# An antibody Fv against a helix-turn-helix protein, swap by swap

The starting design was an antibody Fv that sat across a helix and neighbouring loops of a DNA-binding helix-turn-helix protein from Bacillota. Its light chain (LC) lay mainly against the helix, while its heavy chain (HC) held an acidic loop.

Target: MEREKPTFDILGRIEQERLSRGWSEYALAENSGLTQSTISTWRRRNLQPNVASIEKICTGFGITLSQFFQEEEPVYLTNEQNELLDLWAKLSPVQRTAVSQMLRSFLYIKEEE

Starting design: VH: QVQLQESGPGLVKPSETLSLTCTVSGFSLSSRSVHWVRQAPGKGLEWLGVIGGNGFDKYNTPFTSRLTISVDTSKNQFSLKLSSVTAADTAVYYCARARYFGLAHWGQGTLVTVSS VL: EIVLTQSPDFQSVTPKEKVTITCRASQSVFSWLHWYQQKPDQSPKLLIKHATQLESGIPSRFSGSGSGTDFTLTINSLEAEDAATYYCQQNLNLPLTFGQGTKLEIK

Co-folded model of the target and the binder:
């Protein structure tokens, strides 16, 4: 017996994942490297984002492309987790590396290389 | 094979606290959530709230002052406490888990009656 | 809060007939609308997920259609075992909400 495959609602998934994080469209755009007008145009005109845009959206959400299309609940974040992501978004690549090393040190985890 | 089972007292006195446990198996709690839904006799389904293994919680607006949902990942258990109960809280209480965008796995439900 | 309004509240139907039940959302839920069947003294059972997708093990006489705000559950040839209460439910946003239910009885 074959299981039916879902018809995937890309715009609906983006909205679901945005709402689960408590993000505005502006926050989504900012975290994804897109403009708010781009995101609102997709919804107003029922346009499908291209693959490159979907990849940027997934990066903004902190999920993989595979996770975006999987059939599970959206990611729910606590207020503390959202605050950490906001801070992370403001860091440079060098600063992110330093913060990651510090956190691993607190957890007694050594990075090789 | 996901399984959920509600347990708790069948009778609770008015003004006291209703306490229920949902014991789960067949999935990891660390990244998953459990929803609580109730149904008064002869009435529709009412969503109460959700709790995730990461500590995220959200309660339906009418219950924010009376409802606490918690998780004990070491025991694979989710708990519900509803304080200051009245006869209006008499219902079958369900715990449920989503799969494929819906609440695909439900416990059998447990009836809680609020009566003197 | 997203309100779901089902129609009708109650319907008495003859076996073999086609039955339609509608669910209207107060705002777009895209395709995040699901249908459940509940028989007396049983837990709800998922029938249709993501507006149109039949859950595994559900007979093909059940189907769902719609997106956005207007959704329909269809039973193409009603059987006696389909006497139950049917609910729509959205999970676009918290709180999750259910329609008020549609009770089907067999004439």
């Amino acid at each position: 017996m074959e299981r039916e495959k879902p018809t995937f609602d890309i715009l609906g998934r983006i909205e679901q994942e945005r709402l689960s994080r408590g993000w505005s469209e502006y926050a989504l755009a900012e975290n994804s490297g897109l403009t708010q007008s781009t995101i609102s145009t997709w919804r107003r005109r029922n346009l499908q984002p291209n693959v490159a845009s979907i990849e940027k959206i997934c990066t903004g959400f902190g999920i993989t492309l595979s996770q975006f299309f999987q059939e599970e609940e959206p990611v729910y974040l606590t207020n503390e987790q959202n605050e950490l992501l906001d801070l992370w978004a403001k860091l440079s690549p060098v600063q992110r590396t330093a913060v990651s090393q510090m956190l691993r040190s607190f957890l007694y985890i050594k990075e090789e290389e | 094979q996901v399984q959920l089972q509600e347990s708790g007292p069948g009778l609770v006195k008015p003004s006291e606290t209703l306490s229920l446990t949902c014991t789960v198996s067949g999935f990891s709690l660390s990244s998953r959530s459990v929803h609580w839904v109730r149904q008064a006799p002869g009435k529709g389904l009412e969503w109460l709230g959700v709790i995730g293994g990461n500590g995220f919680d959200k309660y339906n607006t009418p219950f924010t002052s009376r409802l606490t949902i918690s998780v004990d990942t070491s025991k694979n258990q989710f708990s519900l406490k509803l304080s200051s109960v009245t006869a209006a809280d008499t219902a079958v209480y369900y715990c449920a888990r989503a799969r494929y965008f819906g609440l695909a796995h439900w416990g059998q439900g447990t009836l809680v009656t609020v009566s003197s | 809060e997203i309100v779901l309004t089902q129609s009708p509240d109650f319907q008495s139907v003859t076996p073999k007939e086609k039955v339609t039940i509608t669910c209207r959302a107060s705002q777009s839920v895209f395709s995040w609308l699901h249908w459940y069947q509940q028989k007396p003294d049983q837990s709800p059972k998922l029938l249709i997920k993501h507006a149109t997708q039949l859950e595994s093990g559900i007979p093909s006489r059940f189907s769902g259609s719609g997106s956005g705000t207007d959704f329909t559950l269809t039973i193409n040839s009603l059987e006696a075992e389909d006497a139950a209460t049917y609910y729509c439910q959205q999970n676009l946003n918290l709180p999750l909400t259910f329609g008020q239910g549609t009770k089907l009885e067999i004439k």

Every structure and outcome here was computed, with no experiment behind it. Numbering runs sequentially along each chain. Binder residues carry HC or LC, and unlabelled residues are the target's. Each design was built on the best design so far.

## 1. HC F56H + LC L92N

HC Phe56 rested on Tyr76 and Thr78, and LC Leu92 on Glu15, Gln16 and Leu19. Think of this pair as a large downgrade to predicted binding. No reliable pose emerged, perhaps because two greasy contacts turned polar at once.

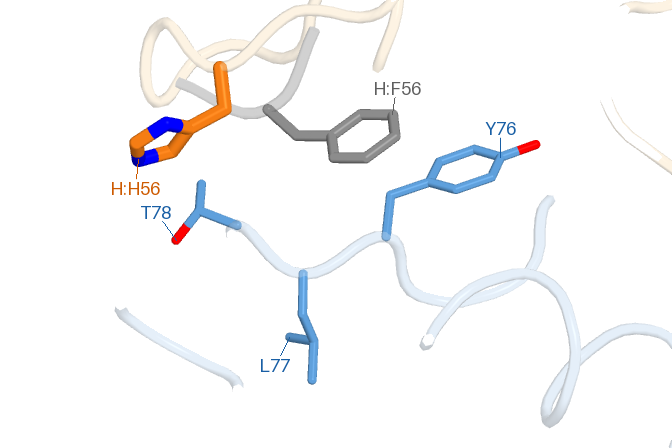
HC F56H overlaid on the earlier pose, with the old side chain gray, the new one orange, and target Tyr76, Leu77 and Thr78 blue. The close-ups each come from a single predicted structure, whose polar contacts are dashed; the description keeps to bonds found in a majority of the models.

## 2. LC F30K + LC W32Y

LC Phe30 covered Leu11, Gly12 and Glu15. LC Trp32 hydrogen-bonded to Gly12's backbone and lay against Arg13 and Gln16. This variant probably bound far less strongly, by prediction, and its placement was uncertain. Lysine may have been a poor substitute for a flat ring.

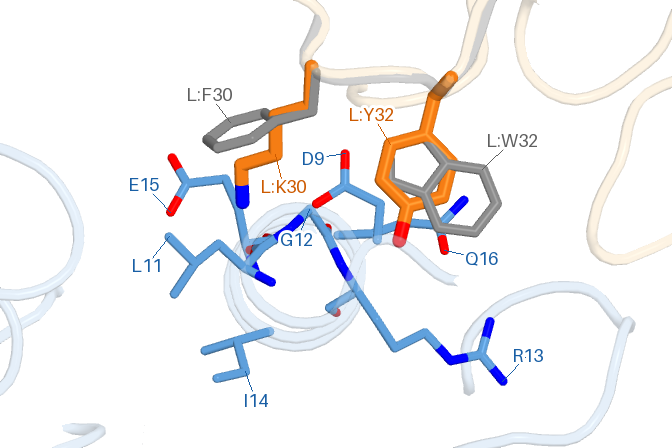
LC F30K + LC W32Y overlaid on the earlier pose, along Leu11 to Gln16.

## 3. HC S31R + LC W32H + LC S56W

Neither serine had a steady partner, while LC Trp32 spanned Gly12, Arg13 and Gln16. In this variant, the modelled interaction was greatly strengthened, and all three swaps were carried forward.

LC His32 kept the Gly12 hydrogen bond, HC Arg31 grazed Glu73, and LC Trp56 made no lasting contact. Elsewhere, HC Arg97 gained a salt bridge to Glu72 and HC Tyr100 reached Phe8. Extra positive charge plausibly suited the acidic loop, though no swap was isolated.

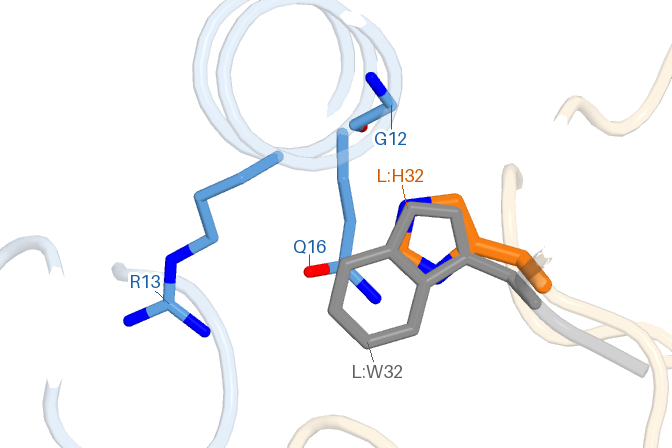
LC W32H beside Gly12, Arg13 and Gln16.

## 4. HC N54V + LC S31R

HC Asn54 hydrogen-bonded to Tyr76's backbone and to Gln81, and LC Ser31 to Asp9. Against design 3, predicted binding came out far worse, without a trustworthy pose. Valine's side chain cannot hydrogen-bond, and arginine may have been too long.

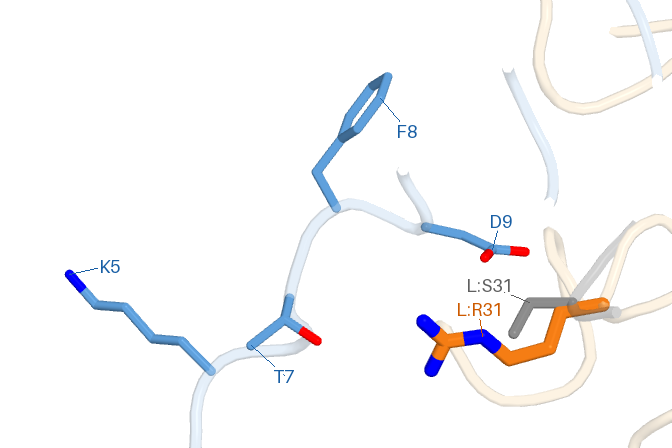
LC S31R near Lys5, Thr7, Phe8 and Asp9.

## 5. LC H50R + LC Q53Y

LC His50 leaned on Asp9, and LC Gln53 brushed Thr7. Once these swaps were in, expected affinity was lower. LC Arg50 formed a salt bridge with Glu71, LC Tyr53 found no steady partner, and HC contacts with the acidic loop shifted. So a new salt bridge was no guarantee of a gain.

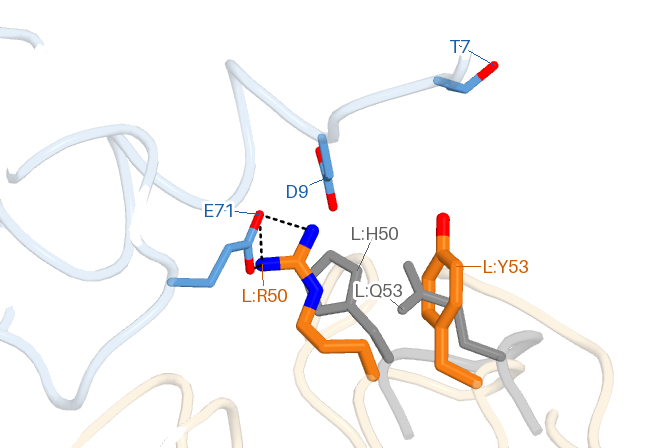
LC H50R + LC Q53Y with Thr7, Asp9 and Glu71.

## 6. HC F56K + LC F30K

HC Phe56 lay along Tyr76, Leu77 and Thr78, and LC Phe30 over Leu11, Gly12 and Glu15. The consequence was sharply weakened binding in the prediction. No convincing pose remained, suggesting that at least one patch needed a ring rather than a flexible, charged chain.

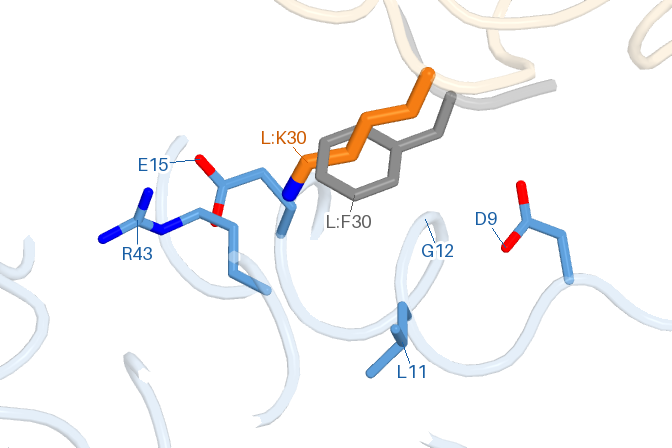
LC F30K overlaid on the earlier pose, near Leu11, Gly12, Glu15 and Arg43.

## 7. HC N54F + LC F30P + LC L94F

HC Asn54 bonded to Tyr76 and Gln81, LC Phe30 covered the helix around Gly12, and LC Leu94 touched Tyr76. Think of this trio as a major predicted downgrade. The pose was unresolved, but lost hydrogen bonds, added bulk or a proline-constrained loop could each have contributed.

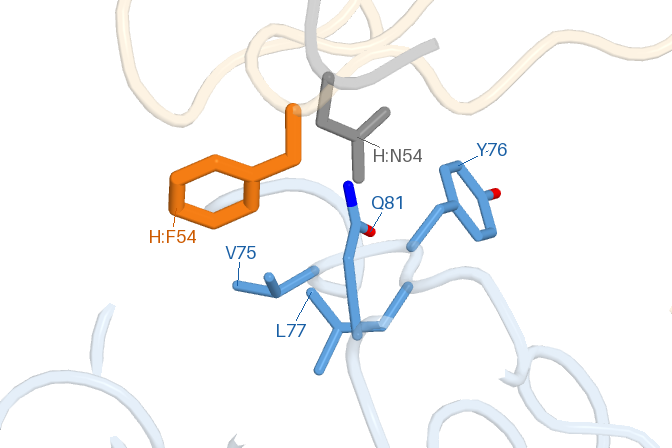
HC N54F beside Val75, Tyr76, Leu77 and Gln81.

## 8. HC R32L + HC R97K

Both arginines formed salt bridges with Glu72. The variant was predicted to bind less strongly. HC Leu32 held nothing steadily, and HC Lys97 paired with Glu73 instead. Taking two partners from Glu72 was the likely cost.

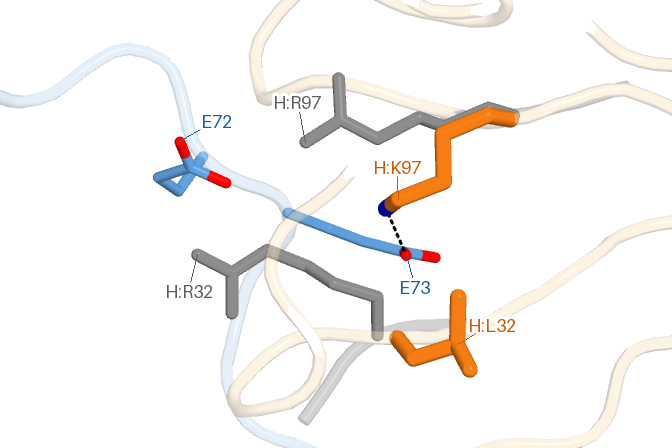
HC R32L + HC R97K with Glu72 and Glu73.

## 9. HC Y100F + LC N93R

HC Tyr100 nestled among Phe8, Arg13, Glu71 and Glu72, while LC Asn93 touched Leu19. Here the computed interaction was greatly weakened. HC Phe100 only skimmed Glu72, whereas LC Arg93 still met Leu19. That hinted at a role for the hydroxyl in seating the ring, without clearing the arginine.

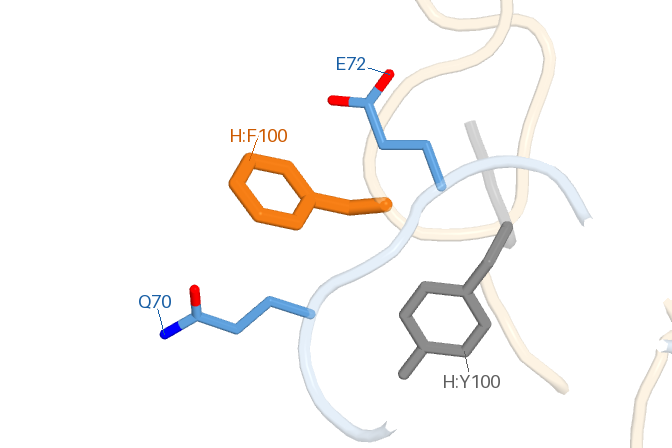
HC Y100F near Gln70 and Glu72, with the old binder overlaid on the new pose.

## 10. HC R99D + HC F101R + LC H32Y

HC Arg99 engaged Glu72 and Glu71's backbone, HC Phe101 rested on Glu71, and LC His32 met Gly12 and Gln16. Predicted binding was roughly equivalent to design 3, which stayed the best design so far.

HC Asp99 grazed Glu73, HC Arg101 had no steady contact, and HC Arg97 lost its salt bridge. LC Tyr32 covered Gly12, Arg13 and Gln16 without the hydrogen bond. Its broader packing may have offset the losses.

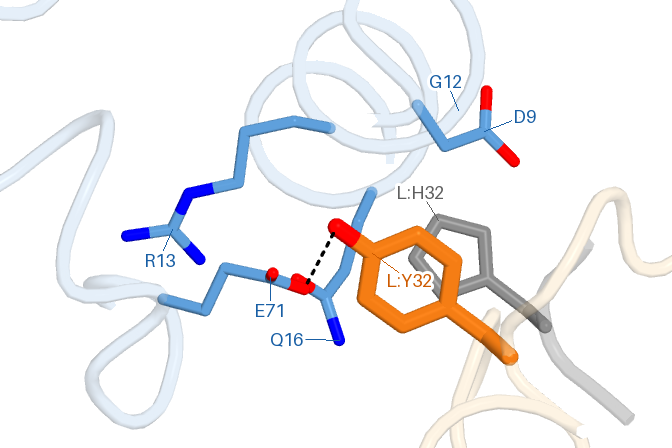
LC H32Y near Gly12, Arg13 and Gln16.

## 11. HC N54S + HC F56N + HC R97K

HC Asn54 and HC Phe56 held the stretch around Tyr76, and HC Arg97 paired with Glu72. With these swaps in, computed affinity was much lower, and no dependable pose appeared. The smaller side chains may have fallen short of Tyr76.

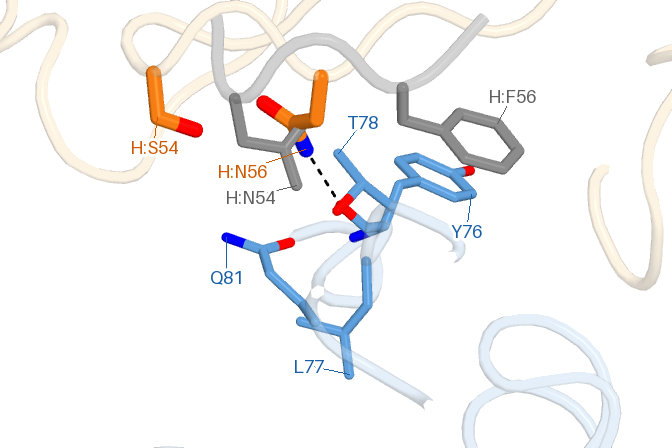
HC N54S + HC F56N with Tyr76, Leu77, Thr78 and Gln81.

## 12. HC R32I + LC S31K

HC Arg32 paired with Glu72, and LC Ser31 made two hydrogen bonds to Asp9. The predicted consequence was much weaker binding. HC Ile32 lost contact, the HC Arg97 salt bridge went, and LC Lys31 kept only the backbone bond. Opposite charge apparently could not replace serine's close fit at Asp9.

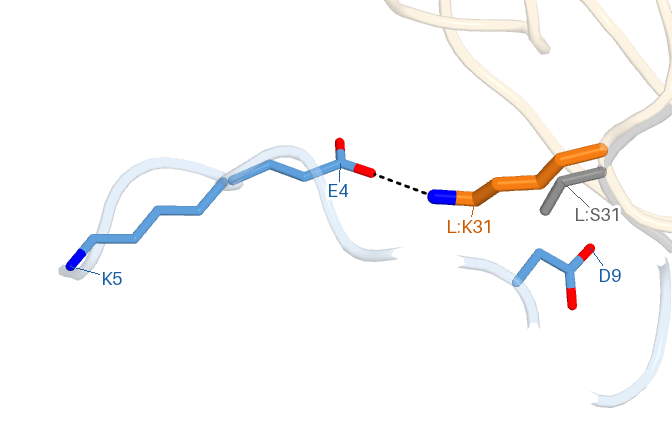
LC S31K near Glu4, Lys5 and Asp9.

## 13. HC R32H + LC N93F

HC Arg32 sat against Glu72, and LC Asn93 against Leu19. Think of these swaps as a steep downgrade to modelled binding. The pose was uncertain. Histidine, shorter and mostly neutral, probably could not sustain the salt bridge, and phenylalanine may have crowded Leu19.

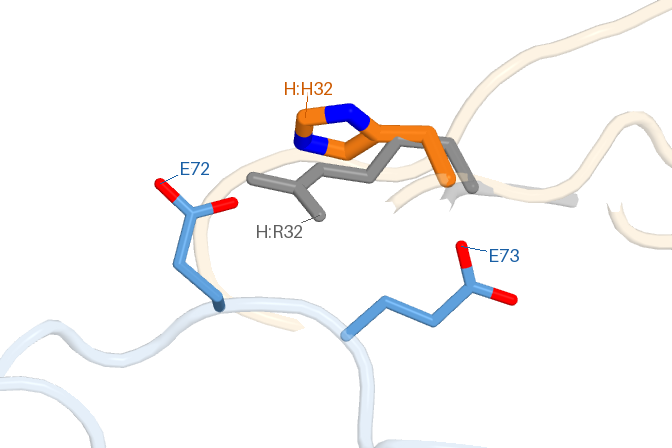
HC R32H beside Glu72 and Glu73.

## 14. HC S33V + HC R99T + LC F30D

HC Ser33 hydrogen-bonded to Glu73, HC Arg99 engaged Glu71 and Glu72, and LC Phe30 covered Leu11, Gly12 and Glu15. This variant was expected to bind far less strongly and could not be placed reliably. Lost polar contacts, or aspartate repelling Glu15, might explain it.

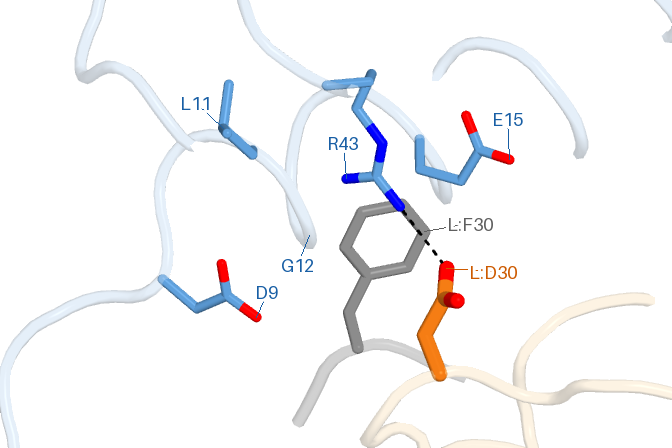
LC F30D near Asp9, Leu11, Gly12 and Glu15.

## 15. HC A98I + LC H32W

HC Ala98 scarcely reached Glu72 and Glu73, while LC His32 met Gly12 and Gln16. In this variant, the predicted interaction was strengthened, and both swaps were carried forward.

HC Ile98 pressed against Glu73, and the restored LC Trp32 added Arg13 while keeping the Gly12 bond. HC His35 bonded to Glu73, and HC Phe101 gained Phe8 and a backbone bond to Glu71, though HC Arg32, HC Arg99 and HC Tyr100 each lost a contact. Fuller packing at either swapped position may have helped.

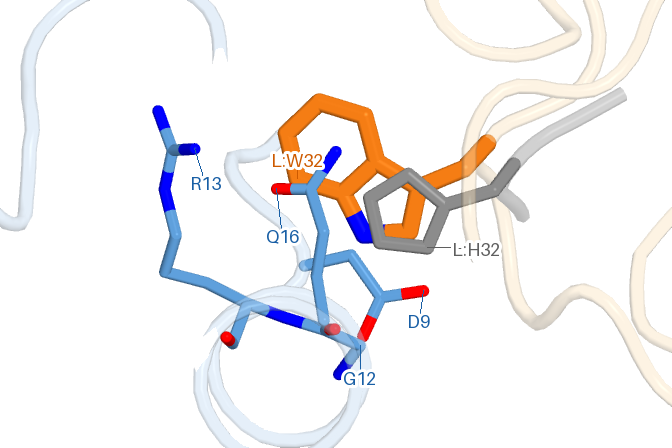
LC H32W with Asp9, Gly12, Arg13 and Gln16.

## 16. HC N54V + LC T52S + LC N91Q

HC Asn54 bonded to Tyr76's backbone, LC Thr52 brushed Glu4, and LC Asn91's backbone bonded to Gln16. Against design 15, computed binding came out far worse, with no credible pose. Losing the amide beside Tyr76 was again a plausible cause.

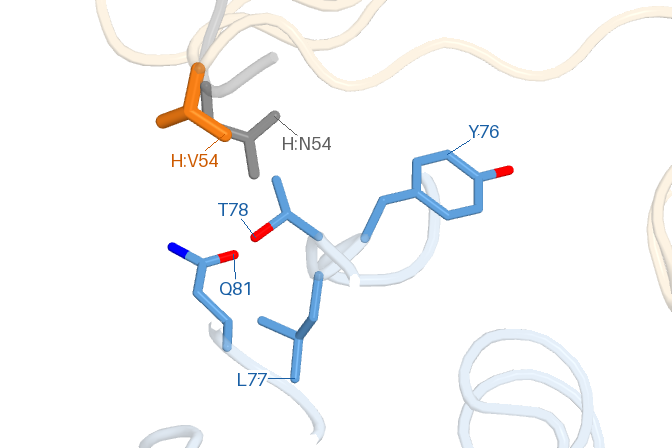
HC N54V overlaid on the earlier pose, near Tyr76, Leu77, Thr78 and Gln81.

## What this target wanted

The best overall was design 15, differing from the start by HC S31R + HC A98I + LC S56W. Its predicted binding was far better than the start's, with moderate confidence in the interface.

Final design: VH: QVQLQESGPGLVKPSETLSLTCTVSGFSLSRRSVHWVRQAPGKGLEWLGVIGGNGFDKYNTPFTSRLTISVDTSKNQFSLKLSSVTAADTAVYYCARIRYFGLAHWGQGTLVTVSS VL: EIVLTQSPDFQSVTPKEKVTITCRASQSVFSWLHWYQQKPDQSPKLLIKHATQLEWGIPSRFSGSGSGTDFTLTINSLEAEDAATYYCQQNLNLPLTFGQGTKLEIK

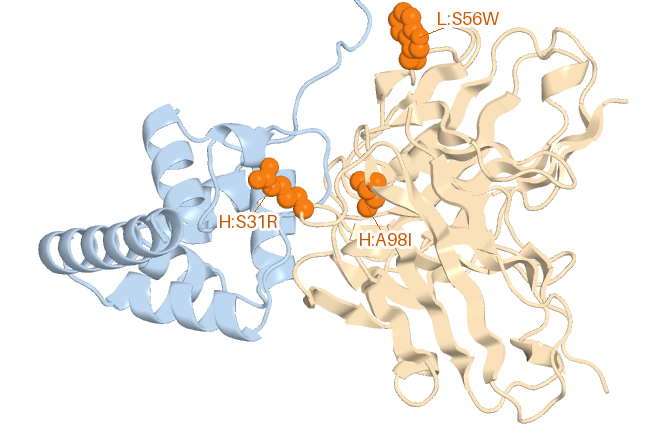
The final complex, with the target pale blue, the binder pale orange, and side chains differing from the start as orange spheres.

So what should you take away? Around the helix, the predictions favored rings at LC 30 and LC 32 over Gly12, a small serine at LC 31 for Asp9, and leucine at LC 92. Around Tyr76, they favored the hydrogen-bonding HC Asn54 alongside hydrophobic HC Phe56 and LC Leu94.

Along the acidic loop, they favored HC Tyr100 and HC Phe101 at Glu71, and arginines at HC 97 and HC 99 for Glu72, although one design replaced HC Arg99 and HC Phe101 without net cost. Glu73 took hydrogen bonds from HC Ser33 and HC His35 and packing from HC Ile98. Every design replacing HC Arg32 fell behind, even though it was not among the final contacts.

The predictions argued against trading LC Phe30 or HC Phe56 for polar or charged residues, removing HC Asn54, or putting long basic side chains at LC 31. Because the swaps always came in groups, treat each single-position preference as an inference.